Reading a nanobody interface on a MaoC-like protein

The surface this nanobody covers is a stretch of β-strands and an adjoining loop on a MaoC like domain-containing protein from Maricaulis. It mixes acidic and basic side chains with nonpolar methionines and a leucine. Every structure and binding outcome here comes from computer prediction, not from measurement.

Target sequence: MNRTASLERSFSQADFDAFAHVSGDNNPIHVDPEFAARTRFGQTVAHGALLCAVLRGLVEELVPGGRQIRQATQYSAPSPVDQRLRFDAEMVAENGSVARIRLQVMRLSDMVITCSGETEVEA

Starting nanobody: QVQLQESGGGLVEAGGSLRLSCLGSGLVSTIYITGWFRQAPGKEREFVASIYRDDGSTNYADSVKGRFTISRDNAKNTVYLQMSSLKPEDTAVYYCAGQRVAKPAVWGQGTQVTVSS

A model of the two together, with the target as the first chain:
């Protein structure tokens, strides 16, 4: 079996607000529940970059100290505040010193994939 | 390799009950959550229920809460959907799906449930 890393968590509104503060991405869809309630999302949703930050932690677990060469991600559904999410990374190939790692985020309440992608990391 | 096969579908009158089974074969321990989904003609596939392999925690769509129960028997590699108080709007092809770490879900071929009035 390939090496994997995973974790489950939800994000509170305070988590979204903290990420907005440190990133500078203050789009109201992430930080303003009243604004978000008026949109088709109905709730605030995670920044794509926040999801990637968690996924990078899993990549570091798989390849400690590795240099990230490339990452491609797609965001196929929203990850709303307070929803339980599953984050996964799987090492799917090694070619010389470069590892190819598959990435995924899933909403656990309905098994919807919210983010998927791949990264390459050089050890 | 992992494969899933549904069974237990059929024709039932409104108010009746059916039990669906999702039998796994191969490396079934790589599946950490199994879900049931359904698709009626001309509609999008929708989530019905899910169960974690390890702790047995469950989730249900609002439309089936209180009527459907998902359960599992890890020793038999089987996940069940007990359907009660069936309504005509429950008519659909029911699919089970198993999610593995960072891989596309494994899907069964589906089993037809038809609820007559």
């Amino acid at each position: 079996m390939n090496r994997t890393a995973s974790l489950e968590r939800s994000f509170s509104q305070a988590d979204f607000d903290a990420f907005a503060h440190v990133s500078g991405d203050n789009n109201p869809i992430h930080v303003d529940p009243e604004f978000a309630a008026r949109t088709r999302f109905g709730q605030t949703v995670a920044h794509g970059a926040l999801l990637c930050a968690v996924l990078r932690g899993l990549v570091e677990e798989l390849v400690p100290g590795g240099r990230q060469i490339r990452q491609a991600t797609q965001y196929s559904a929203p990850s709303p505040v307070d929803q339980r999410l599953r984050f996964d990374a799987e090492m799917v190939a090694e070619n010389g010193s470069v590892a190819r790692i598959r990435l995924q985020v899933m909403r656990l309440s309905d098994m919807v994939i919210t983010c998927s992608g791949e990264t390459e990391v050089e050890a | 390799q992992v494969q899933l096969q549904e069974s237990g579908g059929g024709l039932v009158e409104a108010g009746g009950s059916l039990r669906l089974s999702c039998l796994g074969s191969g490396l079934v321990s790589t599946i950490y959550i199994t879900g049931w989904f359904r698709q009626a003609p001309g509609k999008e596939r929708e989530f019905v229920a899910s169960i974690y392999r390890d702790d047995g925690s469950t989730n249900y769509a609002d439309s089936v809460k209180g009527r459907f129960t998902i359960s599992r028997d890890n020793a038999k590699n089987t996940v069940y959907l007990q359907m009660s108080s069936l309504k005509p709007e429950d008519t659909a092809v029911y699919y089970c799906a198993g999610q593995r770490v960072a891989k596309p879900a494994v899907w069964g071929q589906g089993t037809q449930v038809t609820v007559s009035s």

Residues are numbered sequentially along each chain, not by an antibody scheme. Each mutant changes one nanobody residue and is compared with the working design, the best so far, which begins as the starting nanobody.

Mutant 1. What does V101I, one extra carbon in CDR3, do? Result: it is predicted to be very harmful. V101 rests against target T4 and D88, while the isoleucine mutant has no reliable binding position. The valine may already fill the available space.

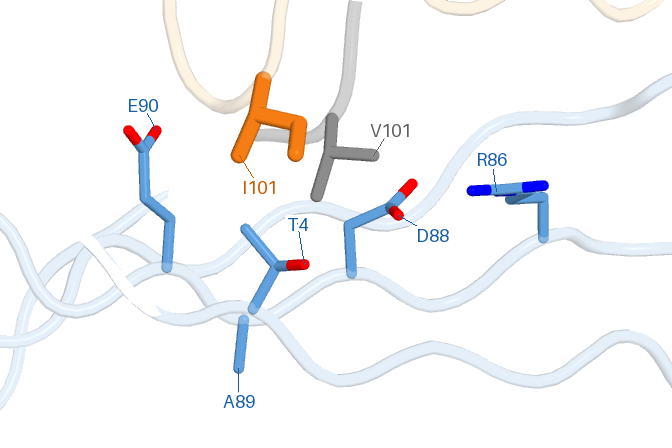
V101I near target T4, D88 and E90, with the old side chain in gray, the new one in orange and target residues in blue. In every panel, a dashed line is a polar contact in that particular model; the text counts only contacts that most of the models share.

Mutant 2. How does I33F in CDR1 fare? Result: the predicted effect is strongly negative. I33 lies against target M111, and with phenylalanine the model cannot settle on a complex. Aromatic rings often pair well with methionine, so shape is a likelier problem than chemistry.

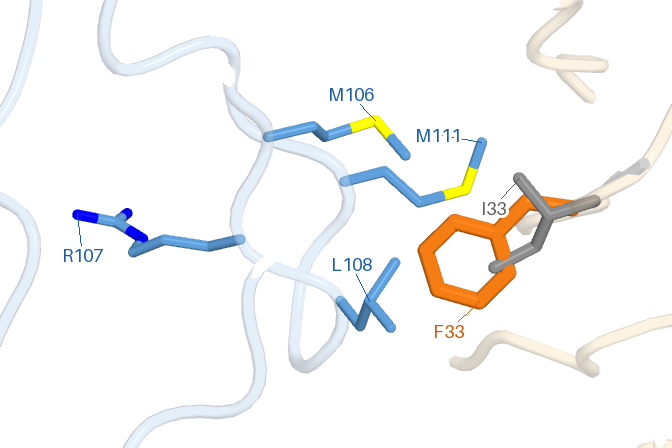
I33F with target M106, L108 and M111.

Mutant 3. What happens with A97F, at the base of CDR3? Result: it is predicted to be harmful. A97 only grazes target M111, and the mutant's placement is uncertain. A ring here may crowd the methionine or the nanobody's own neighboring side chains.

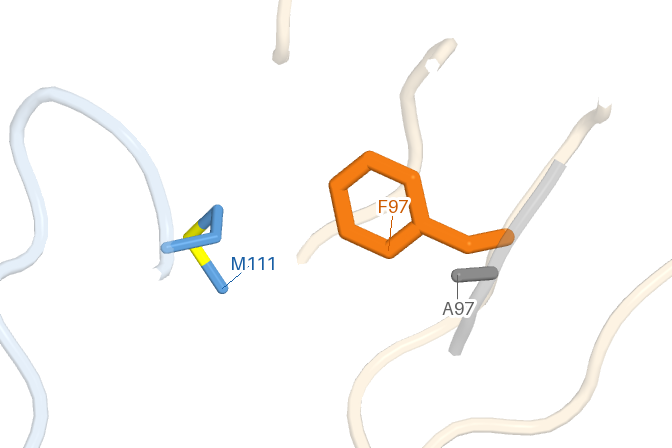
A97F beside target M111.

Mutant 4. What about Y32E, an acid in CDR1? Result: the predicted effect is large and negative. Y32 packs against target R86 and M106 and hydrogen-bonds to D88, but the mutant finds no dependable fit. Glutamate could in principle pair with R86, yet it gives up the ring and probably repels D88.

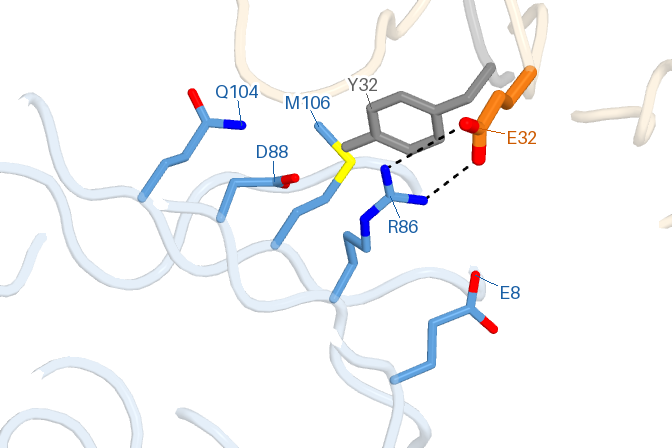
Y32E among target R86, D88 and M106.

Mutant 5. How does CDR2 respond to S57F? Result: the mutation is predicted to be harmful. S57 just brushes target R84, and the phenylalanine version cannot be placed with confidence. So light a contact does little to explain the loss.

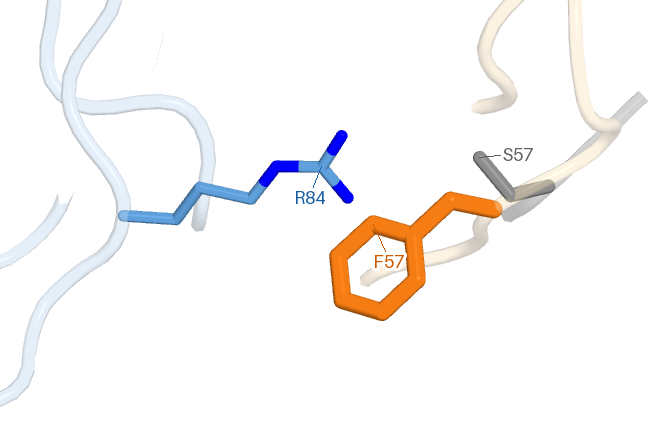
S57F next to target R84.

Mutant 6. What comes of S50N, also in CDR2? Result: a strongly negative effect is predicted. S50 sits against target M111, and no clear binding mode emerges with asparagine. Its larger, polar amide may be hard to accommodate beside the methionine.

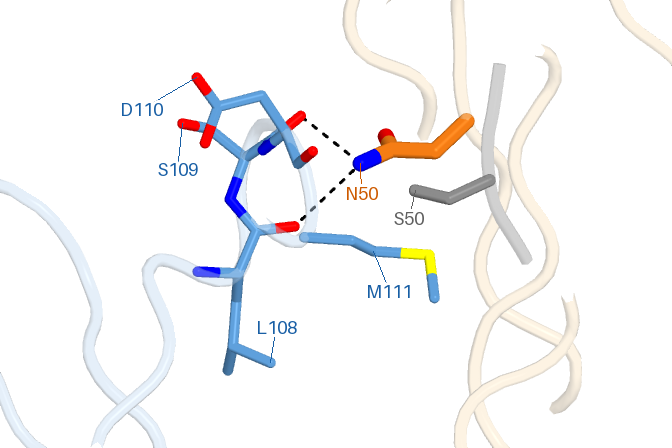
S50N facing target L108, S109, D110 and M111.

Mutant 7. And S50G, which removes that side chain? Result: this is predicted to be very harmful. Glycine has no side chain to meet target M111, and the complex is left undefined. Crowding cannot be the cause here, which suggests that serine supplies useful packing or steadies the local backbone.

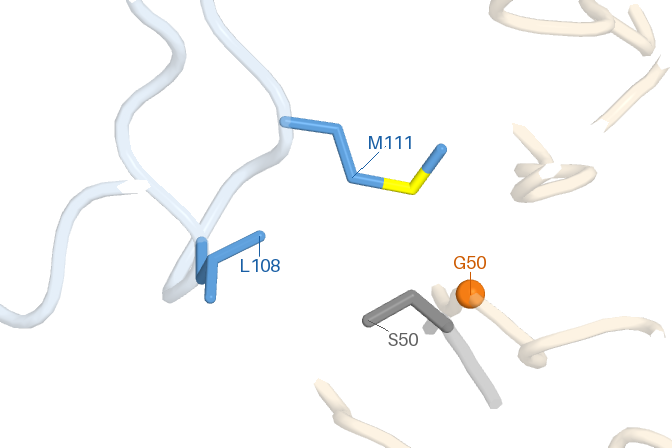
S50G with target L108 and M111.

Mutant 8. What does A102Q do in CDR3? Result: the predicted effect is sharply negative. Nanobody A102 packs against target R102 and hydrogen-bonds to it through its own backbone. The mutant has no trustworthy docked position, perhaps because a longer side chain keeps the loop from lying so close.

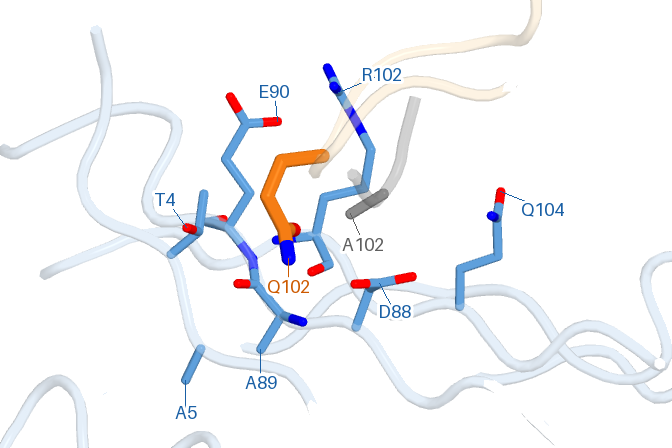
A102Q laid onto the earlier design's pose, near target D88, E90 and R102.

Mutant 9. How does Q99L, a nonpolar swap in CDR3, turn out? Result: it is predicted to be highly harmful. Q99 leans on target M106, but with leucine the nanobody's position becomes unclear. Leucine would seem to suit a methionine neighbor, so this contact does not explain the outcome.

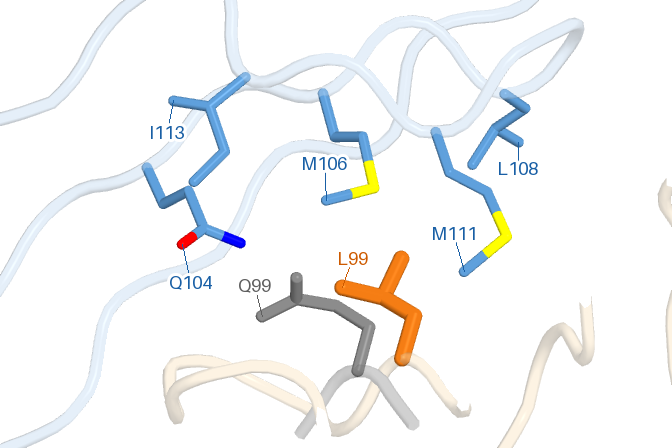
Q99L near target Q104, M106 and I113.

Mutant 10. What follows from K103E, a charge reversal in CDR3? Result: the prediction is strongly negative. K103 forms a salt bridge with target E90, and the mutant yields no convincing complex. Glutamate would put two negative charges together, probably turning attraction into repulsion.

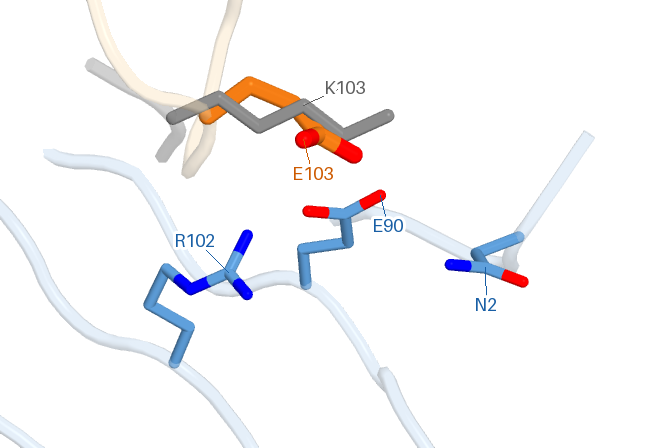
K103E overlaid on the earlier design's pose, with target N2, E90 and R102.

Mutant 11. How about an aromatic ring at position 50, with S50Y? Result: it is predicted to be very harmful. Serine's contact with target M111 gives way to an uncertain placement. With asparagine, glycine and tyrosine all faring badly, the site appears closely matched to serine's size.

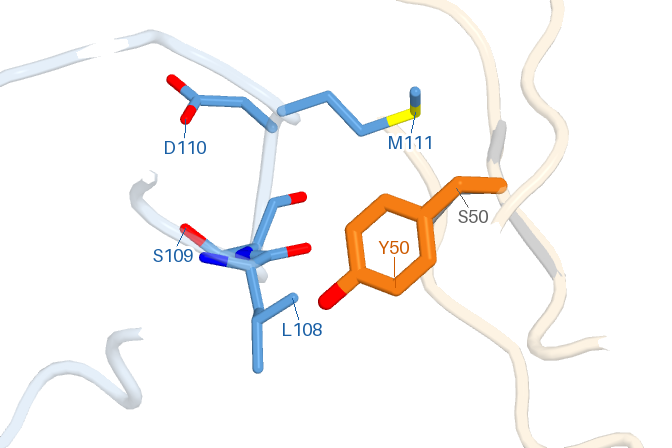
S50Y laid onto the earlier design's pose, beside target L108, S109, D110 and M111.

Mutant 12. What is the effect of A102D in CDR3? Result: it is strongly negative in the prediction. Aspartate might pair with target R102, which the alanine touches, but no reliable arrangement appears. It adds bulk, and it brings a negative charge toward target D88 and E90.

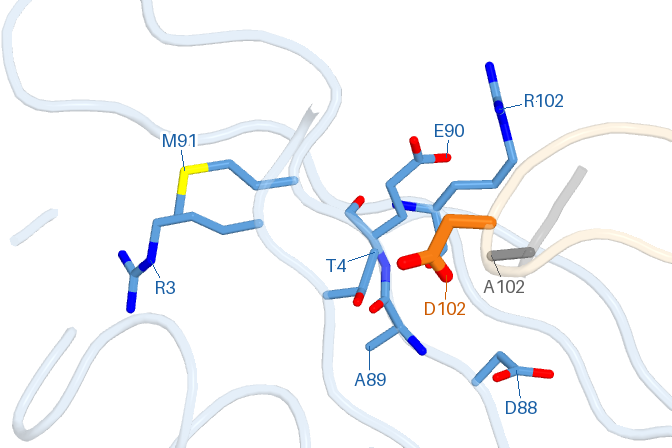
A102D overlaid on the earlier design's pose, near target D88, E90 and R102.

Mutant 13. And the longer acid, A102E? Result: this is predicted to be very harmful as well. The alanine's close fit against target R102 is replaced by an unresolved binding mode. Since neutral glutamine does poorly too, size is a simpler explanation than charge for all three mutations here.

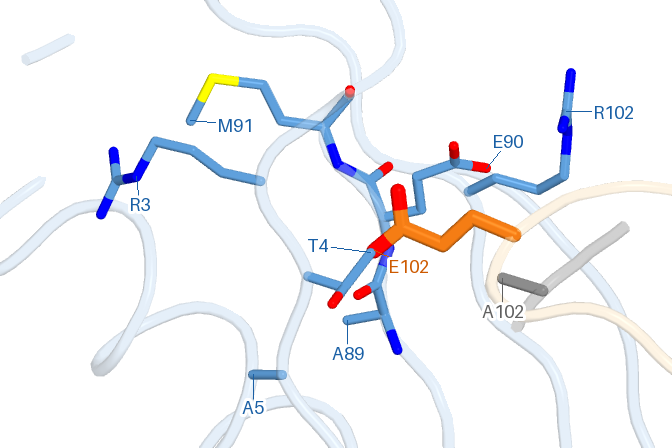
A102E laid onto the earlier design's pose, near target T4, E90 and R102.

Mutant 14. What does Y52E do in CDR2? Result: a large negative effect is predicted. Y52 hydrogen-bonds to target E8 and packs against both E8 and L108, whereas the mutant has no well-defined position. An acid facing E8 would likely be repelled.

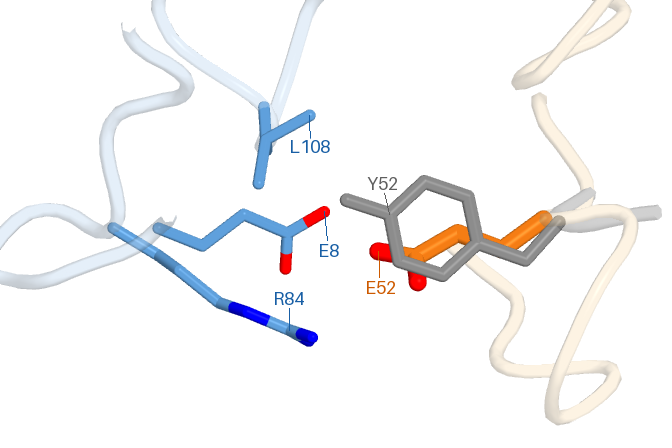
Y52E overlaid on the earlier design's pose, with target E8, R84 and L108.

Mutant 15. What about the opposite charge, Y52R? Result: it is predicted to be helpful. R52 forms a salt bridge with target E8, replacing the tyrosine's hydrogen bond and packing. It also comes near the like charges of target R84 and R86, a cost the new pairing apparently outweighs. Read alongside Y52E, this suggests that complementing E8 matters more than keeping a ring. Y52R joins the working design.

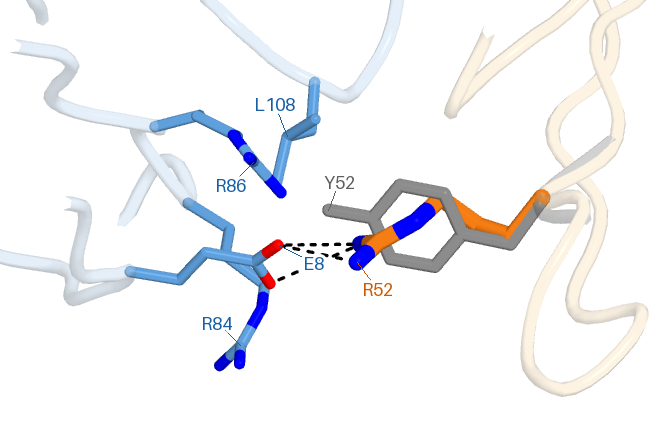
Y52R with target E8, R84, R86 and L108.

Mutant 16. With R52 in place, how does G35A in CDR1 fare? Result: the predicted effect is strongly negative. G35 makes only glancing contact with target M111, and the alanine mutant cannot be docked reliably. Even a methyl group may be too much beside that methionine. The working design keeps its glycine.

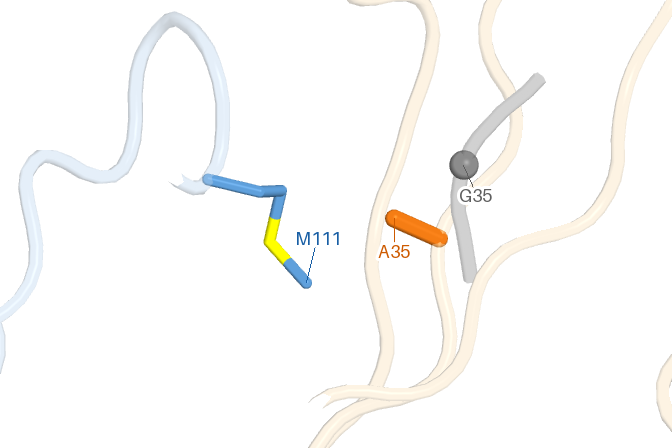
G35A beside target M111.

Mutant 17. What happens when P104V is made in CDR3 of the working design? Result: the predicted effect is positive. P104 skims target R102, while V104 makes no consistent contact with the target. Nanobody K103 now lies near the like charge of target R102. These contacts do not explain the gain, though removing proline's backbone constraint may let the loop sit better. P104V is carried forward.

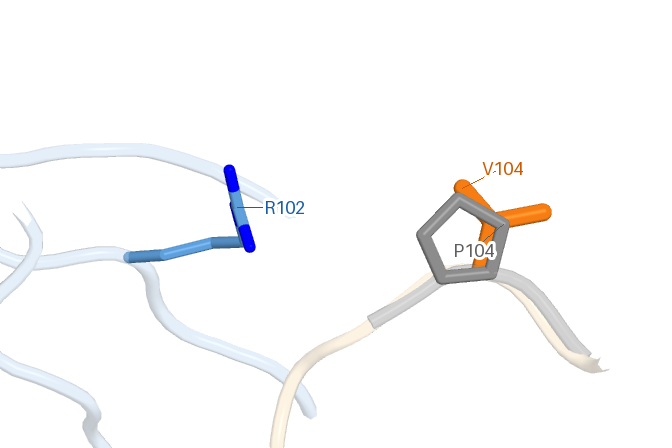
P104V near target R102.

The best design overall combines Y52R and P104V. It is predicted to bind far better than the starting nanobody, with moderate confidence in the modelled interface.

Final nanobody: QVQLQESGGGLVEAGGSLRLSCLGSGLVSTIYITGWFRQAPGKEREFVASIRRDDGSTNYADSVKGRFTISRDNAKNTVYLQMSSLKPEDTAVYYCAGQRVAKVAVWGQGTQVTVSS

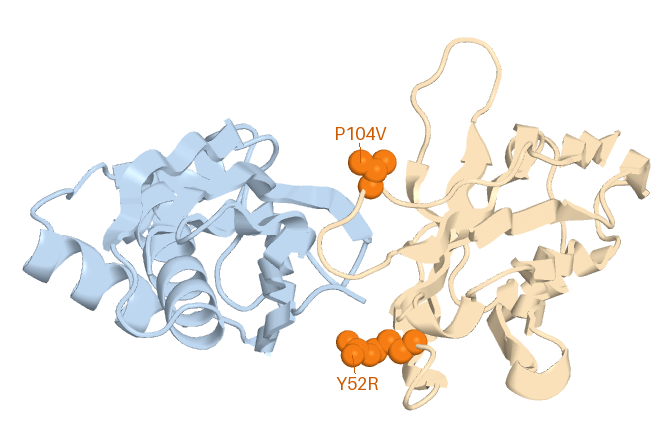
The whole final complex, with the target in pale blue, the nanobody in pale orange and the side chains that differ from the start as orange spheres.

So what does this target want from a binder? Around target M111, the predictions favor the existing close fit of nanobody I33, F37, F47 and S50, with small residues at 35 and 97. Nanobody F47 also covers target S109 and D110, while N59 hydrogen-bonds to the backbone of target L108. F37, F47 and N59 were never mutated, so their importance is untested.

Along the strands, the predictions favor positive partners for two target glutamates: nanobody R52 for E8 and K103 for E90. They also favor tyrosine at nanobody position 32, where it meets target R86, D88 and M106, and glutamine at 99 against M106. The nanobody's CDR3 does best with valine at 101 against target T4 and D88, alanine at 102 against target D88 and R102, and valine in place of proline at 104.

The changes to avoid in the nanobody, going by these predictions, are acids at 32, 52, 102 and 103, added bulk around target M111 or at 101 and 102, glycine at 50, phenylalanine at 57 and leucine at 99.